Designing a minibinder against a thioesterase domain-containing protein

Target, a thioesterase domain-containing protein: MEVRTHRLADRNLVGEVVEAEEGYARIVLKTTKQMAVDELGLVHGGFTFGAADLAAMVAVNHPNVVLYRAEVRFTAPVRAGEVITAEARVEEREGRKVRVNVVAKTDRTVLEGVMHCYIPEKHVLEK

Starting binder: NLESVLIIEIKDPERLDDDAIARALRIFSESVLMGDQDGKHYRFDVIPVWSKRDGKVEKFIVKVYDENGNLIDEIEYR

Co-folded model of the target and the binder:
């Protein structure tokens, strides 16, 4: 399946698309020390969120998709060096709004929630 | 054991023009950076404010709520 969104996103920062099909995506993000917020190696939650967001955007797979609401729980910490696998599955479409369930895991669940996506008629940077 | 909850919403996304959407998405990203992994519950509402003069988004107000619905911060973005 052709990925039509986030084509220039840096896979080292937001993850690599390892599976994509209609309404579903799986992302792998290999975390590094540069993502850590302290000397114990706690990965900043923004990277965990970013992997889940990429999964949701690819699951919707529209060039104009944007995220307008997120409801997430960070359920366990991530240590630098761990690999995050994020999965997204479209649950419901209503007009231009698409509700997407997301989960991110290492050897345990580290994030779960809902990404509420919107598909504007034109790309947000298009005149 | 320590779970953080983050809710962020851009209000009325369907009413925003291209410039306003880009501004709101930047604010959304900044809200994610502010509200992670401290074991607390945050809700960020990104609220556009339209100018009556030209009908365009003049500014955004970000309202931050705790788990009990109390407003704990309010941030203005021009």
């Amino acid at each position: 399946m052709e990925v039509r969104t986030h084509r220039l996103a840096d896979r080292n920062l937001v993850g690599e698309v390892v599976e994509a099909e209609e309404g579903y995506a799986r992302i792998v993000l290999k975390t590094t020390k540069q993502m850590a917020v302290d000397e114990l190696g706690l990965v900043h939650g923004g990277f965990t969120f970013g992997a889940a967001d990429l999964a949701a955007m690819v699951a919707v797979n529209h060039p104009n998709v944007v995220l307008y609401r997120a409801e997430v729980r960070f359920t366990a910490p991530v240590r630098a060096g761990e690999v995050i696998t994020a999965e997204a599955r479209v649950e419901e479409r209503e007009g231009r709004k698409v509700r997407v369930n997301v989960v991110a895991k290492t050897d345990r669940t580290v994030l779960e929630g809902v990404m509420h996506c919107y598909i504007p008629e034109k790309h947000v940077l298009e005149k | 054991n320590l779970e953080s909850v983050l809710i962020i919403e851009i209000k009325d996304p369907e009413r925003l023009d291209d410039d306003a959407i880009a501004r709101a998405l930047r604010i959304f990203s900044e809200s994610v950076l502010m509200g992670d992994q401290d074991g607390k519950h945050y809700r960020f509402d990104v609220i556009p404010v339209w100018s009556k003069r030209d009908g365009k988004v003049e500014k955004f107000i970000v309202k931050v709520y705790d788990e009990n619905g109390n407003l704990i911060d309010e941030i203005e973005y021009r």

All structures and binding outcomes here are predicted by computation, and none comes from an experiment.

1. Q: How does the starting design, our first baseline, respond to L6M in its first strand and V32W in its helix? A: The mutant is strongly disfavored by the calculation. Leu6 pairs its backbone with target Val72 and rests on target Phe74, while Val32 meets target Phe49. The mutant cannot be placed reliably on the target, so neither swap can be singled out.

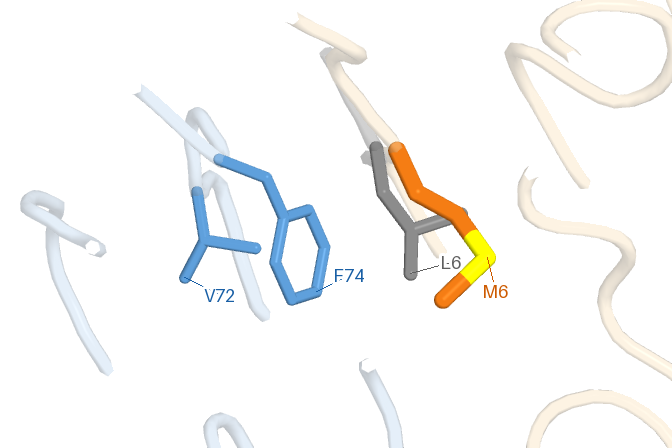
L6M beside target Val72 and Phe74, with the old side chain gray, the new one orange and target residues blue. Throughout, dashed lines are the polar contacts of just the one model drawn; a bond that most other predictions lack is treated as absent in the text.

2. Q: What does E9D, a shorter acid in the first strand, do? A: The calculation has no real preference, and the baseline stays. Like Glu9, Asp9 lies against target Arg69 and forms a salt bridge with it, suggesting that either acid can reach this flexible, positive partner.

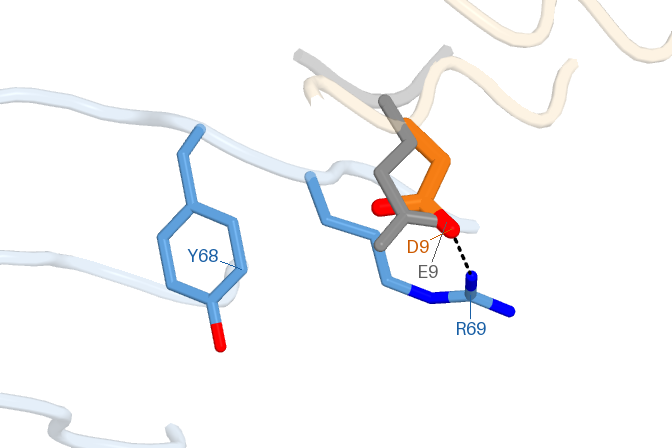
E9D with target Tyr68 and Arg69.

3. Q: What about E3Q in the opening loop, together with E9W? A: This pair is heavily disfavored. In the baseline, Glu3 touches target Thr75 and forms a salt bridge with target Arg73, as Glu9 does with target Arg69. Removing both negative charges may be the cause, but the mutant yields no dependable model in which to check.

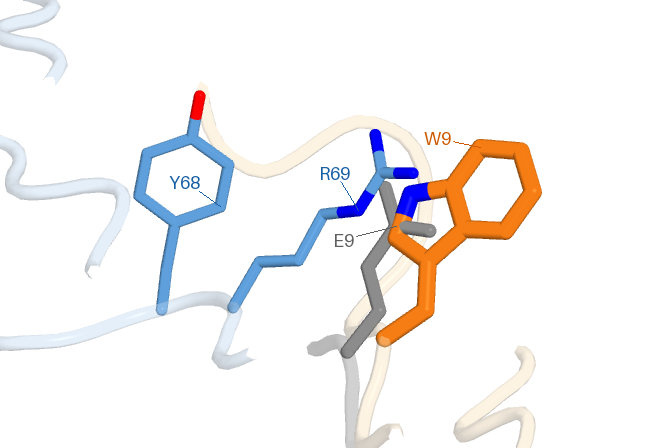
E9W with target Tyr68 and Arg69.

4. Q: How does P13I fare, in the loop after the first strand? A: The calculation strongly favors it, and it becomes the baseline. Pro13 rests on target Tyr68, whereas Ile13 reaches target Tyr118 as well. The larger, branched hydrocarbon probably covers more of this aromatic patch.

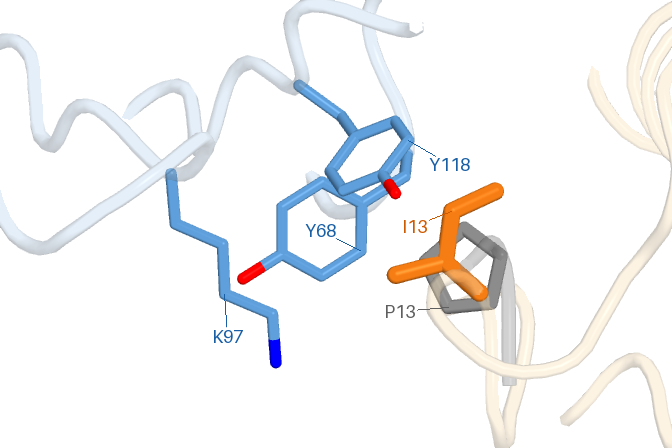
P13I among target Tyr68, Lys97 and Tyr118.

5. Q: What if E9D is combined with the loop swap E14N? A: The result is about even, so neither is kept. Asp9 preserves the salt bridge to target Arg69. Asn14 gives up the bridge that Glu14 now makes to target Lys97 and leans on target Tyr118. Elsewhere, binder Phe28 gains contact with target Ala70, and binder Asp36 hydrogen-bonds to the backbone of target Gly46. Gains and losses may cancel.

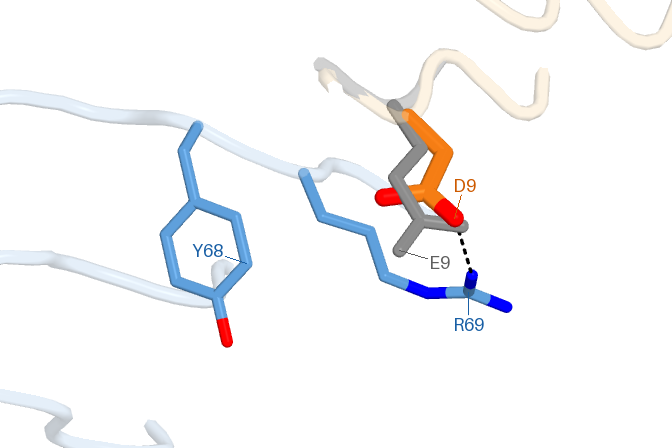
E9D near target Tyr68 and Arg69.

6. Q: What follows from L6A in the first strand? A: It is sharply disfavored. Ala6 retains the backbone hydrogen bond to target Val72 but loses the side-chain contacts of Leu6 with target Val72 and Phe74. A methyl group seems too small to cover this nonpolar surface.

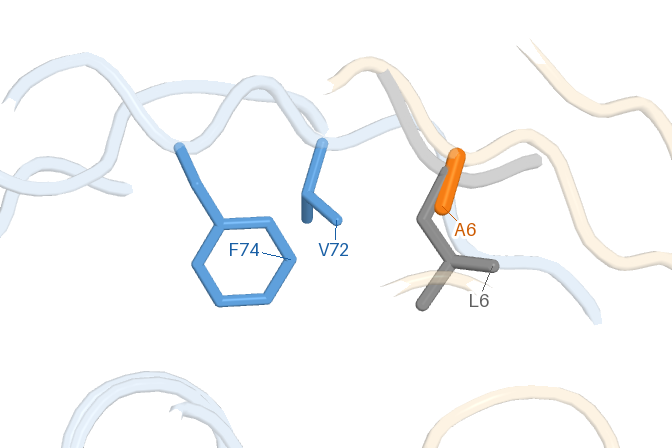
L6A beside target Val72 and Phe74.

7. Q: And L6V at the same position? A: The calculation disfavors it, though less severely than alanine. Val6 also keeps the backbone bond while losing the packing against target Val72 and Phe74. Being hydrophobic is apparently insufficient without the reach of leucine.

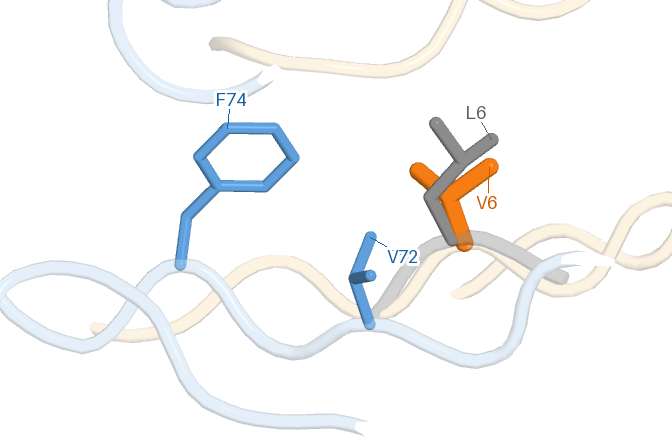
L6V beside target Val72 and Phe74.

8. Q: How do I13S in the loop and R43A in the second strand fare together? A: They are strongly disfavored. Serine removes the hydrocarbon lying on target Tyr68 and Tyr118, while alanine removes a positive charge near target Arg69. Lost packing plausibly outweighs any relief from repulsion, but the mutant's placement is uncertain and the two effects cannot be separated.

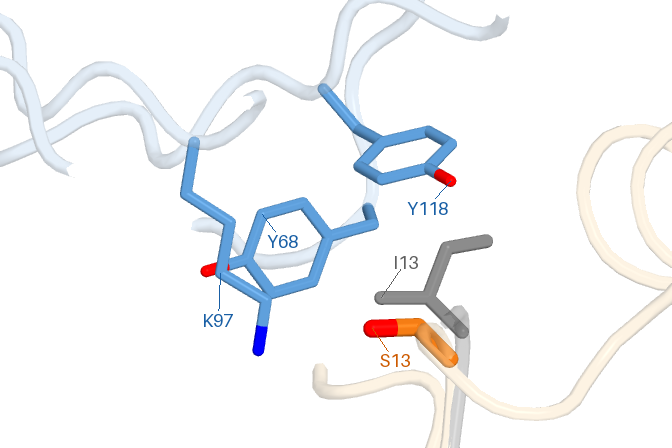
I13S among target Tyr68, Lys97 and Tyr118.

9. Q: What comes of pairing L6Y with I13V? A: The mutant is disfavored. Tyr6 keeps the backbone bond and touches target Phe74, but its side chain misses target Val72. Val13 still meets target Tyr68 and Tyr118, and binder Asp18 loses a salt bridge to target Lys122. Either swap could be responsible.

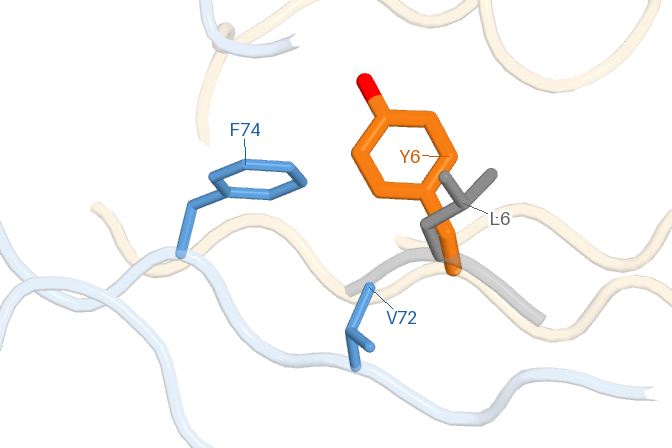
L6Y beside target Val72 and Phe74.

10. Q: What if I13V comes with L25F in the helix instead? A: This too is disfavored by the calculation. Leu25 contacts target Val66 and Val124, whereas Phe25 keeps only the former. Val13 touches both target tyrosines, and binder Asp18 again loses its bridge. The shared I13V is a suspect, although neither mutant isolates it.

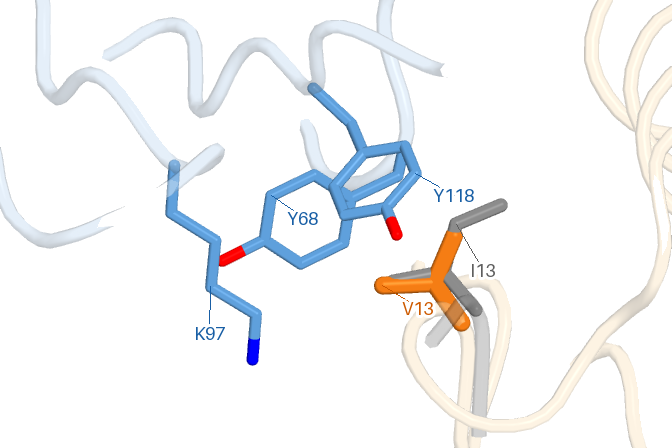
I13V among target Tyr68, Lys97 and Tyr118.

11. Q: How does the helix swap A22T compare? A: It comes out level with the baseline and is not retained. Alanine and threonine both merely graze target Val124, so the added hydroxyl and methyl groups probably have little to act on.

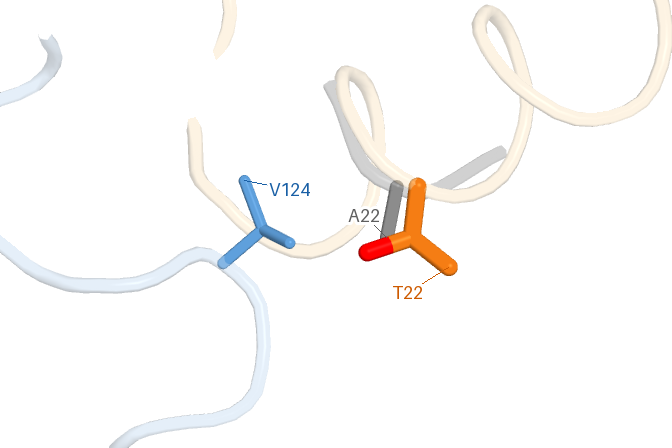
A22T near target Val124.

12. Q: What is the effect of I10L in the first strand? A: The calculation disfavors it. Both isomers pair with the backbone of target Tyr68 and lie against that residue. Binder Ile8 gains contact with target Ala70 and binder Gln37 bonds to the backbone of target Val43, while binder Leu6 leaves target Phe74. Different branching may shift the strand, but these mixed changes do not clearly explain the result.

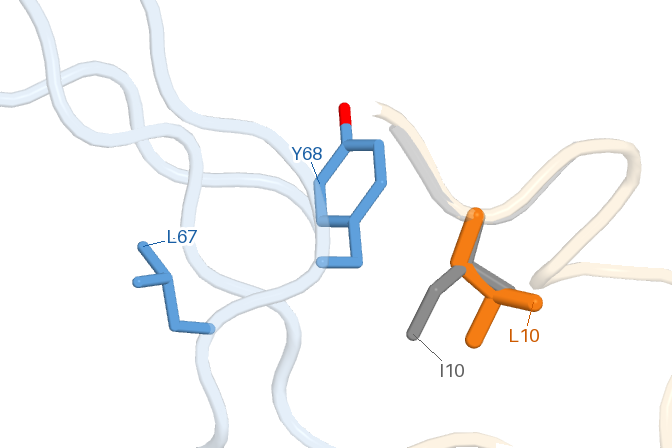
I10L with target Leu67 and Tyr68.

13. Q: What does W50F do in the second strand? A: The calculation is essentially indifferent, and Trp50 stays. Neither ring makes lasting contact with the target. A new hydrogen bond from binder Asp36 to the backbone of target Gly46 brings no evident benefit.

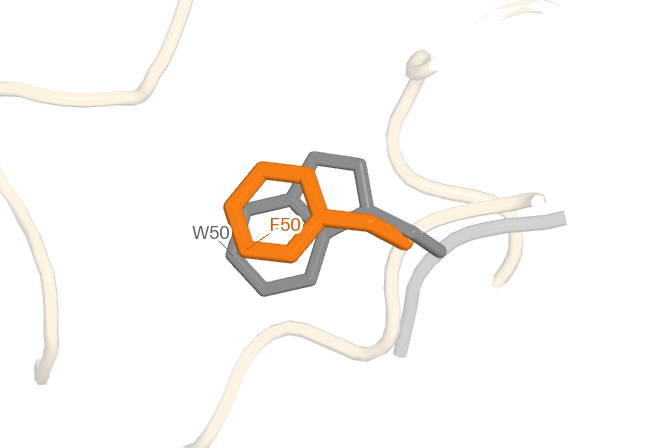
W50F, with no target residue close enough to draw.

14. Q: How does D18G in the helix turn out? A: It is favored and becomes the baseline. Asp18 rests against target Lys122 in a salt bridge, whereas Gly18 only brushes target Val124, which binder Leu25 no longer touches. The contacts do not explain the gain, a reminder that a modelled salt bridge is not always worth keeping.

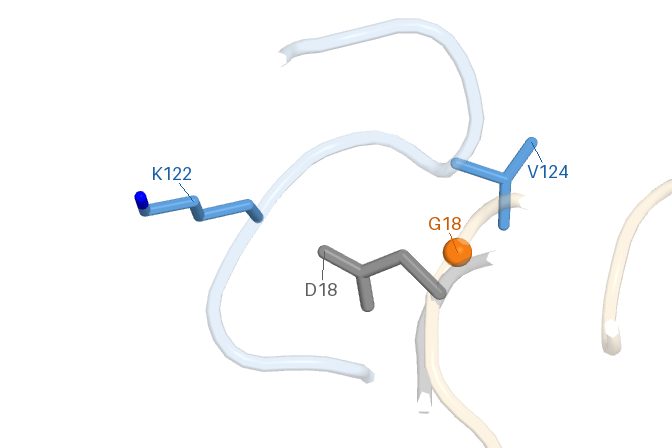
D18G near target Lys122 and Val124.

15. Q: What happens with I13L in the loop? A: This mutant is disfavored. Leu13 still contacts target Tyr68 and Tyr118, but binder Glu14 loses its contact with the latter. Since the two isomers match in size, the shape of isoleucine probably suits this loop better.

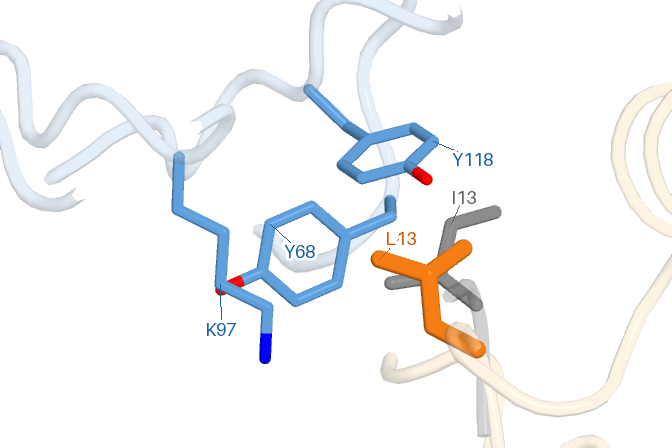
I13L among target Tyr68, Lys97 and Tyr118.

16. Q: How do two helix swaps, L25Q and L33W, fare together? A: The calculation favors them, and both carry forward. Where Leu25 touches target Val66, Gln25 hydrogen-bonds to the backbone of target Leu67. Leu33 hardly reaches target His44, but Trp33 bonds to it through its own backbone and spreads over target His44, Gly46 and Phe47. Binder Ala22 gains contact with target Val124, while binder Ser4 loses its packing against target Phe74. The amide's hydrogen bond and the broad ring could each contribute.

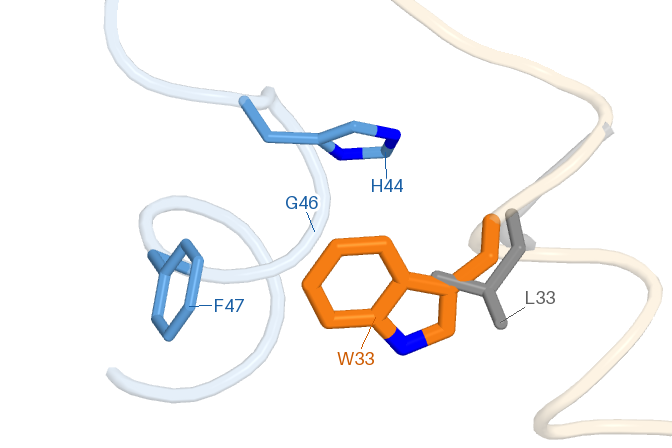
L33W with target His44, Gly46 and Phe47.

17. Q: What about V5S in the first strand with D36A in the loop after the helix? A: The pair is favored, giving a new baseline. Ser5 lies against target Arg73, just as Val5 does. Asp36 touches target His44, whereas Ala36 settles on target Gly45 and Phe74. Binder Leu2 gains contact with target Pro77, and binder Leu6 loses target Phe74. A small nonpolar group may suit position 36 better than a charge, though neither swap is tested alone.

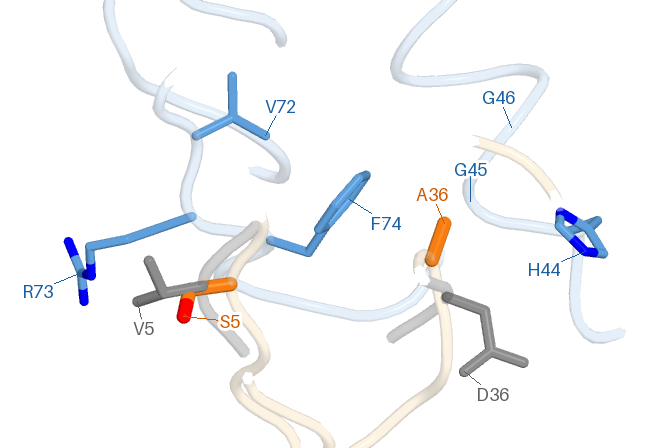
D36A and V5S with target His44, Gly45, Gly46, Val72, Arg73 and Phe74.

The best design overall carries V5S, P13I, D18G, L25Q, L33W and D36A. It is strongly favored over the start, and its interface is predicted with confidence.

Final binder: NLESSLIIEIKDIERLDGDAIARAQRIFSESVWMGAQDGKHYRFDVIPVWSKRDGKVEKFIVKVYDENGNLIDEIEYR

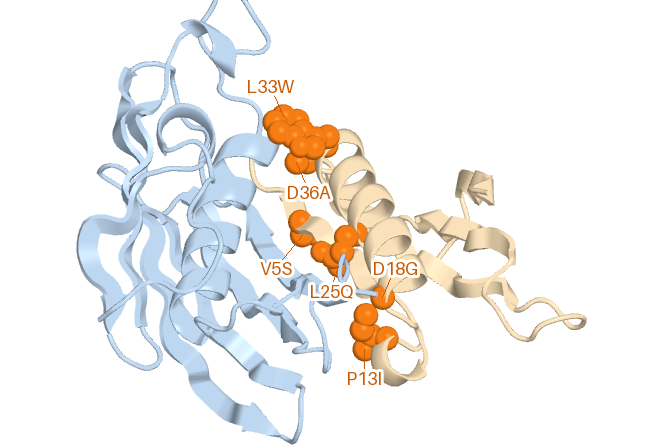
The final complex, with the target pale blue, the binder pale orange and side chains that differ from the start as orange spheres.

The predictions favor a binder strand whose positions 4, 6, 8 and 10 pair backbone to backbone with target Phe74, Val72, Ala70 and Tyr68. They prefer isoleucine at 10 and leucine at 6, although the final model no longer shows that leucine's packing. Either acid serves at binder position 9, opposite target Arg69. The clearest single gain comes from binder Ile13 against target Tyr68 and Tyr118.

Along the binder's helix, hydrophobic Ile21, Phe28 and Val32 cover a surface that includes target Val66, Val124 and Phe49. The predictions also favor binder Gly18, polar Gln25 together with aromatic Trp33, and small Ala36 together with Ser5. They argue against shortening binder Leu6, putting leucine at 10 or 13, and the combinations that make position 13 polar, remove the acids at both 3 and 9, or join Met6 with Trp32.